Q: What is the target?

A: It is a glutaredoxin from Oceanospirillales, or possibly one domain of it.

Q: Here is the target sequence: MKEAVCKKPVMTTTNCPLPLITPKENDMKYSLYYHNMCPFCLRVLSALPSVKVNVEKRDVMRNPEFRQQQQKATGRTTVPCLLIENEAGKEEWMYESADIIRFLKGL

And here is the starting minibinder: SDEEKIAIVEYAVKLIALSEDERITKRAFRILRELVRTGNKRVAETIYGYFPFAASSDPDFIELMREVREVLQ

Computed backbone of the complex, before any changes:
Amino acid sequence: MKEAVCKKPVMTTTNCPLPLITPKENDMKYSLYYHNMCPFCLRVLSALPSVKVNVEKRDVMRNPEFRQQQQKATGRTTVPCLLIENEAGKEEWMYESADIIRFLKGL
Amino acid sequence: SDEEKIAIVEYAVKLIALSEDERITKRAFRILRELVRTGNKRVAETIYGYFPFAASSDPDFIELMREVREVLQ
Repeated sequence: MKEAVCKKPVMTTTNCPLPLITPKENDMKYSLYYHNMCPFCLRVLSALPSVKVNVEKRDVMRNPEFRQQQQKATGRTTVPCLLIENEAGKEEWMYESADIIRFLKGL
Repeated sequence: SDEEKIAIVEYAVKLIALSEDERITKRAFRILRELVRTGNKRVAETIYGYFPFAASSDPDFIELMREVREVLQ
């Protein structure tokens, strides 16, 4: 009985060692929809080396699926656009290069 | 000449992409709009090529693209 009820997984601390450093706050995924000729996109790309999180780069001109994703999600296919996803799959779509840069640098 | 105007377009676009100073960016947009207002279709086509899917709430960009599209009609 005493080990049948473990609070995920809570048998005892030794039987159920959770990493105390669960990266819940840093489980966000960031994806930049961009076009390499666009100067507004270049502003965001130029800021990425100073940003502390990984940002996946999605070239909308090479991969039409990325523009389809924008259209389906927001009805808006303009660039630059930042997609922010949590681990539960909840999405936030952010436009405007200045807003994107401010957000990423504030992380 | 057209080549000189296009070189100025490329310079102004670089300023927009790379400058952190809003005053420089505003001046770059002003330069682009002055060039578009001459009615030169090569200039308008060149500017349009940098921005086919771009959007910005910057009023200078909005007006530039309105004028570019007007020349290209």

Where do they meet?

A: The binder's helices gather around target P39 and F40, while a binder loop runs past target H35, T78, V79 and E96. Every structure and binding effect described here is a computational prediction, not a measurement. Each round edits the best binder so far, called the reference.

Q: Does the first edit, A54→M, damage the interface?

A: Yes, binding likely suffers. This loop alanine rests against target F40, and with methionine the binder cannot be placed reliably. Crowding is a plausible cause.

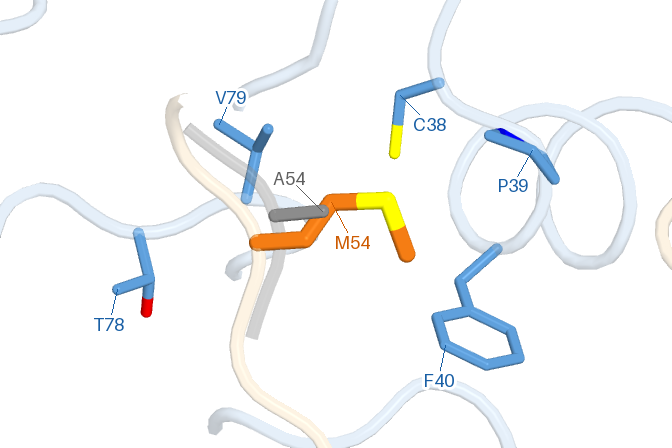
A54→M near target C38, F40 and V79, with the old side chain gray, the new one orange and target residues blue. Each close-up shows one of several predicted models, with close polar atoms joined by dashes; the text follows the consensus of the predictions, so the two can differ.

Q: Does F61→A leave binding intact?

A: No, it is predicted to impair binding. F61, in the binder's fourth helix, lies against target F40. Alanine leaves the binding arrangement uncertain, suggesting that the aromatic contact helps seat the binder.

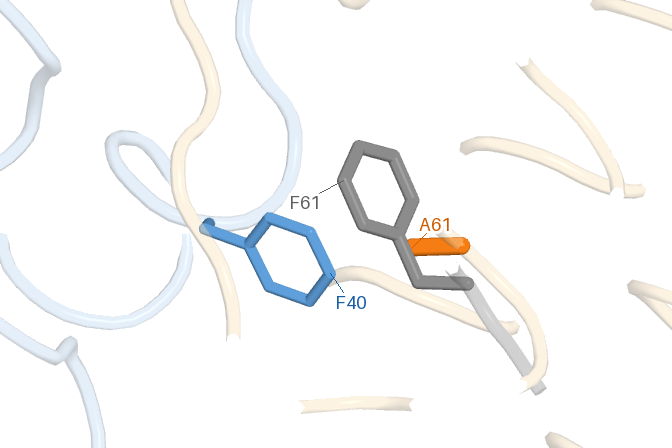
F61→A beside target F40.

Q: Is the S56→E version a better binder than the reference?

A: Yes, it is predicted to be far better, and becomes the reference. The loop serine touches only target F40. Glutamate also reaches target E96 and S97, hydrogen bonding to the side chain and backbone of S97. Those bonds apparently outweigh repulsion from E96.

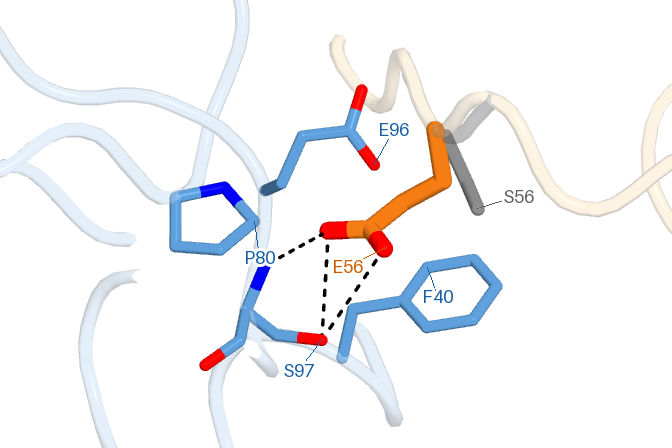
S56→E among target F40, E96 and S97.

Q: Is E56→K deleterious to binding?

A: Yes, the prediction is strongly deleterious. Lysine keeps target F40 but loses the bonds to target S97, and forms no salt bridge with target E96 despite its opposite charge. Binder S57 also loses its side-chain bond to E96, and binder I16 its contact with target P39.

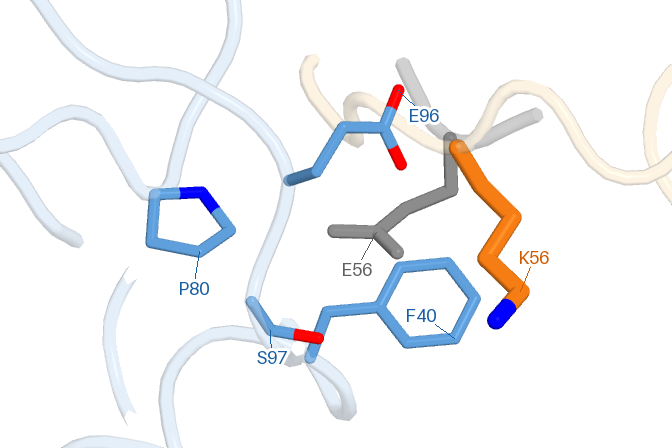
E56→K among target F40, E96 and S97.

Q: Is I16→T bad news for binding?

A: Yes, predicted binding suffers badly. This first-helix position keeps its backbone hydrogen bond to target R43, but the smaller, more polar threonine no longer covers target P39. That hydrophobic contact probably matters.

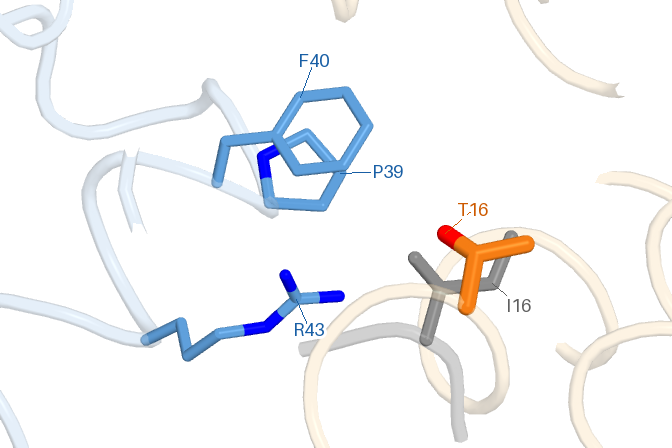
I16→T near target P39, F40 and R43.

Q: Can you tell me whether A17→Y damages the interface?

A: Yes, binding likely weakens. From the first helix, tyrosine meets the same target residues as alanine, P39 and L42. The contacts do not explain the loss, though the ring may fit awkwardly.

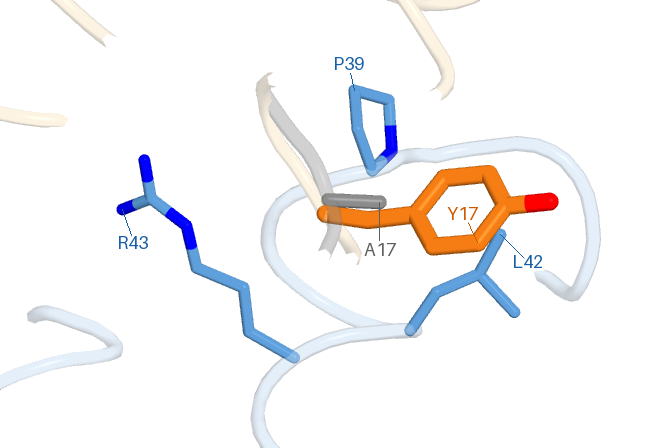
A17→Y near target P39, L42 and R43.

Q: Does binding stay intact with S57→D?

A: No, modelled binding is impaired. This loop serine hydrogen bonds to target E96 through both backbone and side chain. Aspartate keeps only the backbone bond and presses a negative charge against E96, probably trading attraction for repulsion.

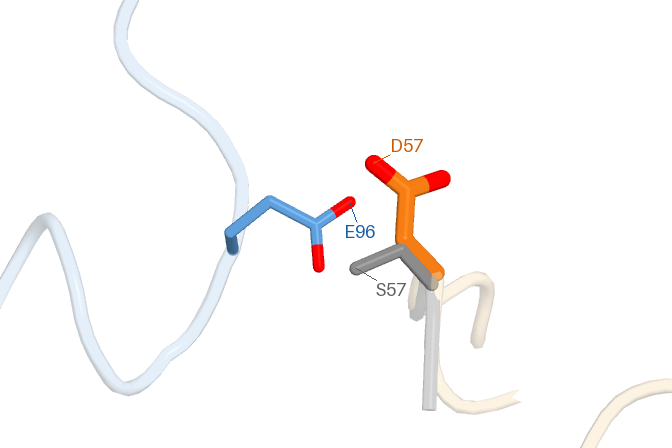
S57→D beside target E96.

Q: Does P52→F make a better binder than the reference?

A: Yes, it is the better binder in the prediction, and is carried forward. Proline's contact with target H35 disappears, and phenylalanine finds no steady partner. Elsewhere, binder Y50 gains target P39 and binder A54 gains target F40, while binder I16 loses P39. The benefit may be indirect, with the loop settling differently without proline's constraint.

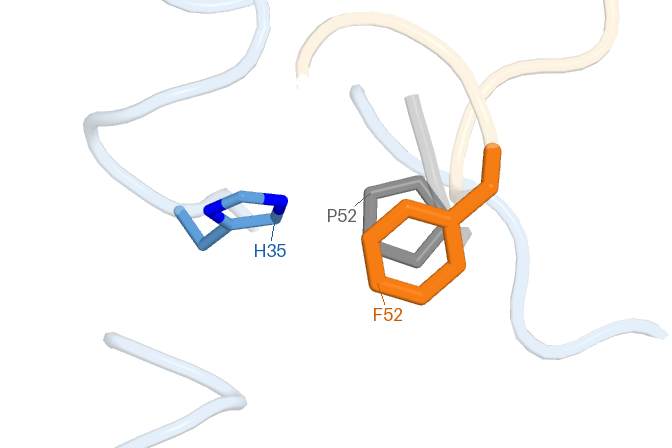
P52→F beside target H35.

Q: Is F53→G deleterious in the next round?

A: No, it is computed to be advantageous, and joins the reference. Glycine gives up the ring's contacts with target H35, M61 and R67 but keeps the backbone bond to target V79. New backbone hydrogen bonds link binder Y50 to target C38 and binder F52 to target H35, while the previous round's packing shifts at binder I16, Y50 and A54 reverse. A more flexible loop may let the backbone fit better.

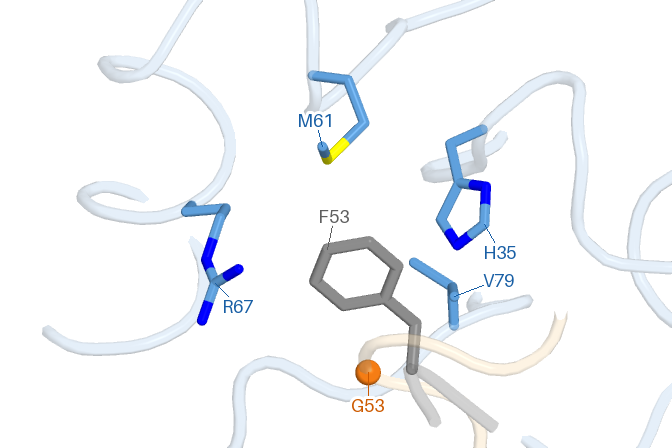
F53→G among target H35, M61, R67 and V79.

Q: Is E56→R bad news for binding?

A: Yes, binding is expected to suffer. Like lysine, arginine touches target F40 but loses both bonds to target S97. Binder I16 and A54 gain contact with F40, apparently too little to compensate.

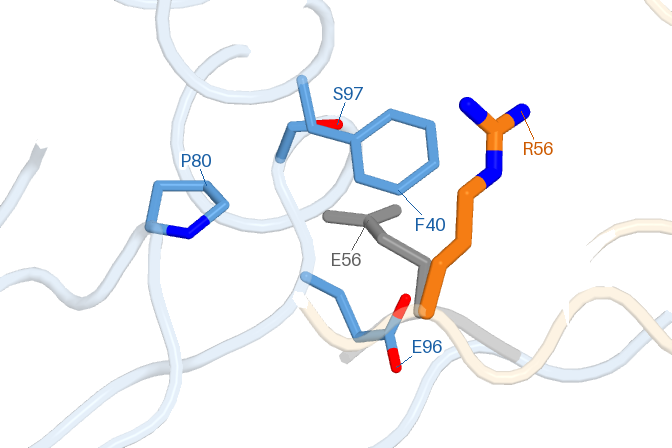
E56→R among target F40, E96 and S97.

Q: Does E34→R damage the interface?

A: No, binding likely holds, and the reference stays unchanged. Neither residue at this second-helix position makes lasting contact with the target, which may be why reversing the charge matters little.

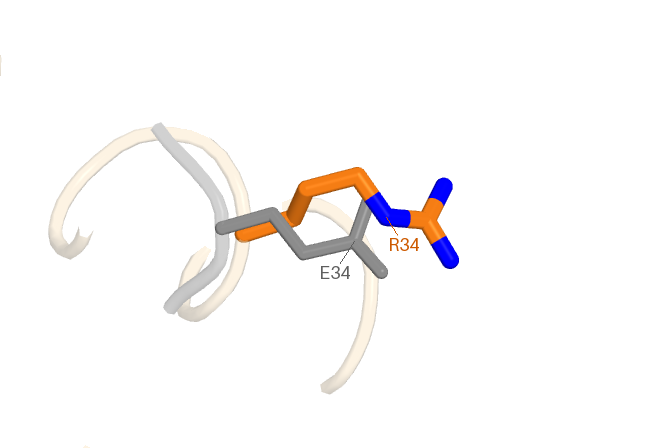
E34→R, with no target residue near enough to draw.

Q: Does F52→Y leave binding intact?

A: Yes, predicted binding is essentially untouched, and phenylalanine stays. Here both rings lie against target M61, with the backbone bonded to target H35. Tyrosine adds a hydrogen bond to target R67 without clear benefit, perhaps because it merely replaces bonds to water.

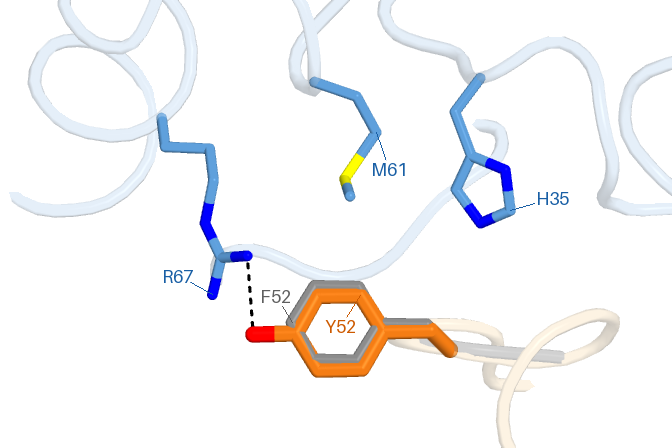
F52→Y near target H35, M61 and R67.

Q: Is the A17→M version better than the reference?

A: No, it is predicted to be a poorer binder. Methionine still meets target P39 and L42. Binder I16 gains target F40, but binder E56 loses its packing against target S97. Together with the tyrosine result, this suggests that position 17 suits a small residue.

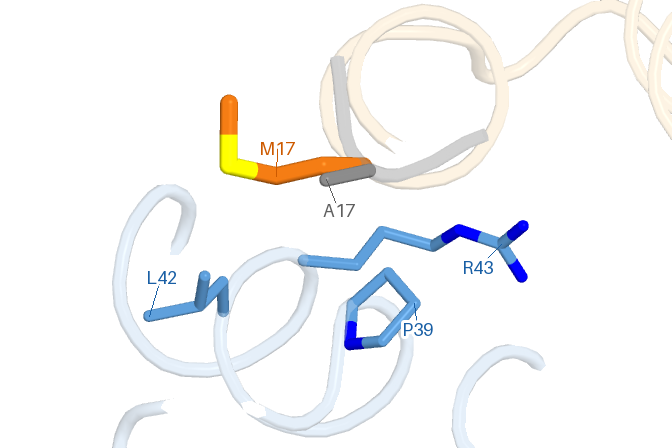
A17→M near target P39, L42 and R43.

Q: Is A54→I deleterious to binding?

A: Yes, it is modelled as deleterious. Alanine now only grazes target C38, F40 and V79. Isoleucine makes fuller contact with C38 and F40, but the backbone bonds from binder Y50 to target C38 and binder A55 to target V79 disappear. Bulk here may lift the loop away, which would also fit the methionine result at this position.

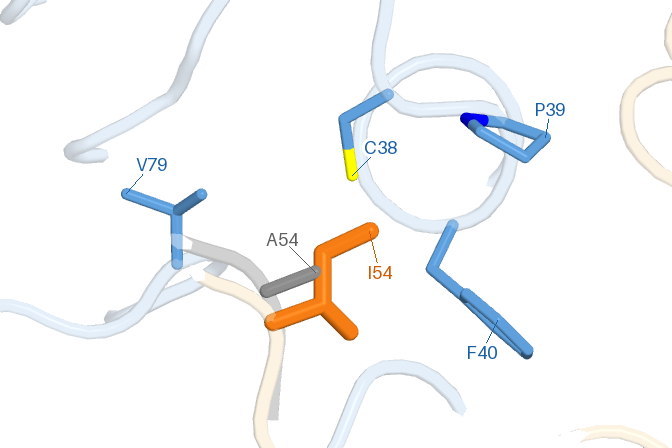
A54→I among target C38, F40 and V79.

Q: Is Y50→H bad news for binding?

A: No, the prediction is neutral, and tyrosine stays. In the third helix, histidine exchanges tyrosine's packing against target M37 for a hydrogen bond to that residue's backbone. The backbone bond to target C38 survives.

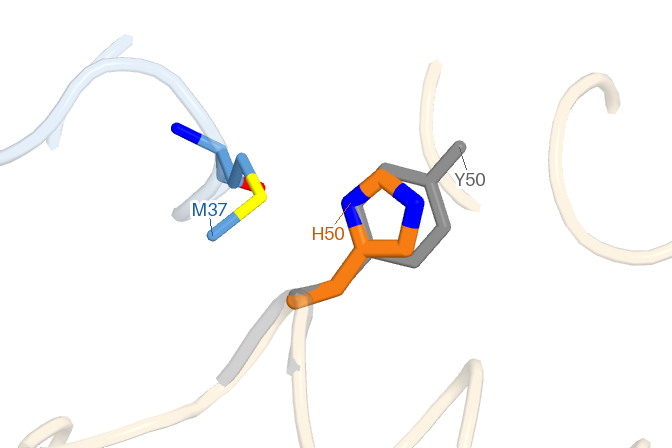
Y50→H beside target M37.

Q: Would Y50→M damage the interface?

A: Yes, binding likely suffers greatly. Methionine only brushes the target around M37, the bond to target C38 is lost, and binder I16 slips off target P39. A flat ring with a polar group may hold this region in a way that a flexible chain cannot.

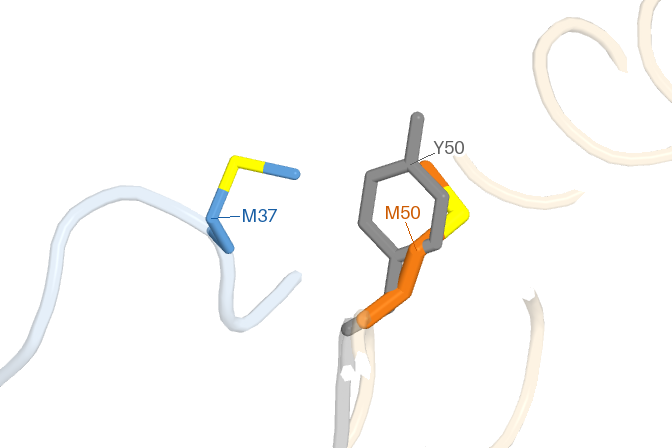
Y50→M beside target M37.

Q: Does I16→A leave binding intact?

A: No, it severely impairs predicted binding. Like threonine, alanine keeps the backbone bond to target R43 but loses target P39. The bond between binder Y50 and target C38 also goes. Both edits point to a need for hydrophobic bulk here.

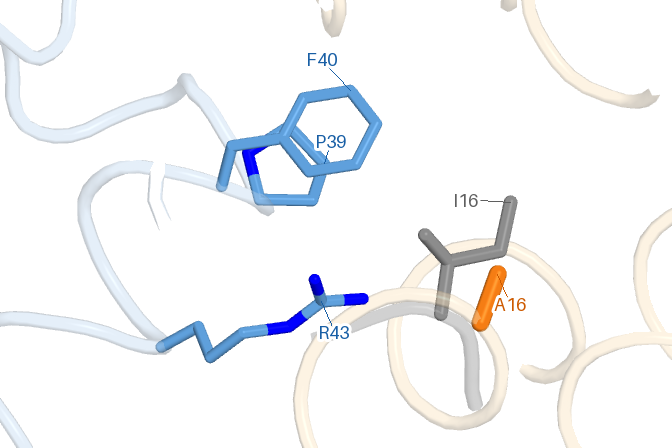
I16→A near target P39, F40 and R43.

Q: Is the T25→V version a better binder than the reference?

A: No, they are predicted to be on par, so threonine stays. These similarly sized residues in the second helix both just skim target R43, and the hydroxyl seems to contribute little.

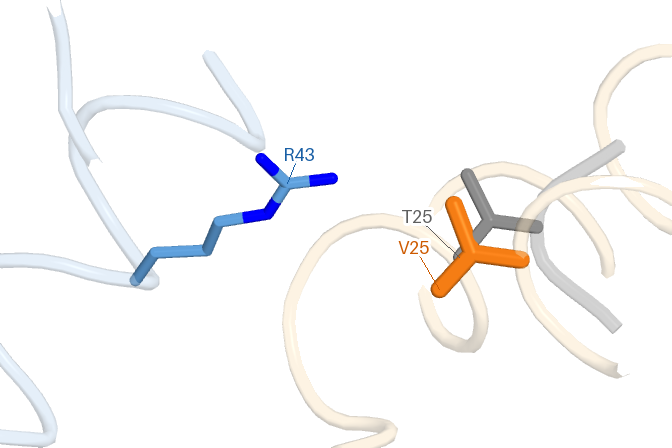
T25→V beside target R43.

Q: Which design is best overall?

A: The one carrying S56→E, P52→F and F53→G. It is predicted to bind far better than the start, with a confidently modelled interface.

Its sequence is: SDEEKIAIVEYAVKLIALSEDERITKRAFRILRELVRTGNKRVAETIYGYFFGAAESDPDFIELMREVREVLQ

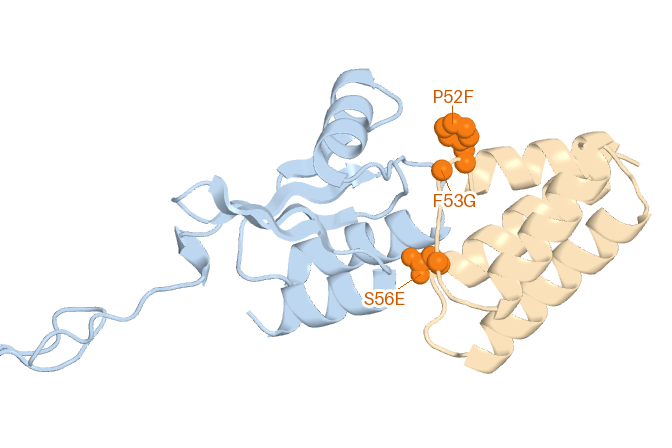
The final complex, with the target pale blue, the binder pale orange and side chains that differ from the start as orange spheres.

Q: What does this target want from a binder?

A: The predictions favor a hydrophobic cover over target P39 and F40, including a substantial nonpolar side chain at binder 16 and an aromatic one at 61. Binder V13, F29 and F51 share that patch, though no edit tests them. Binder 50 does best with a ring, tyrosine or histidine, beside target M37.

In the binder's loop, they favor phenylalanine or tyrosine at 52 and glycine at 53, with backbone hydrogen bonds from this region to target H35, C38 and V79. Glutamate at binder 56, bonding to target S97, brings the largest predicted gain, and serine at binder 57 supplies a hydroxyl for target E96.

The binder edits they disfavor are added bulk at 17 or 54, smaller residues at 16 or 61, methionine at 50, aspartate at 57, and a positive charge at 56, even with the acidic target E96 close by.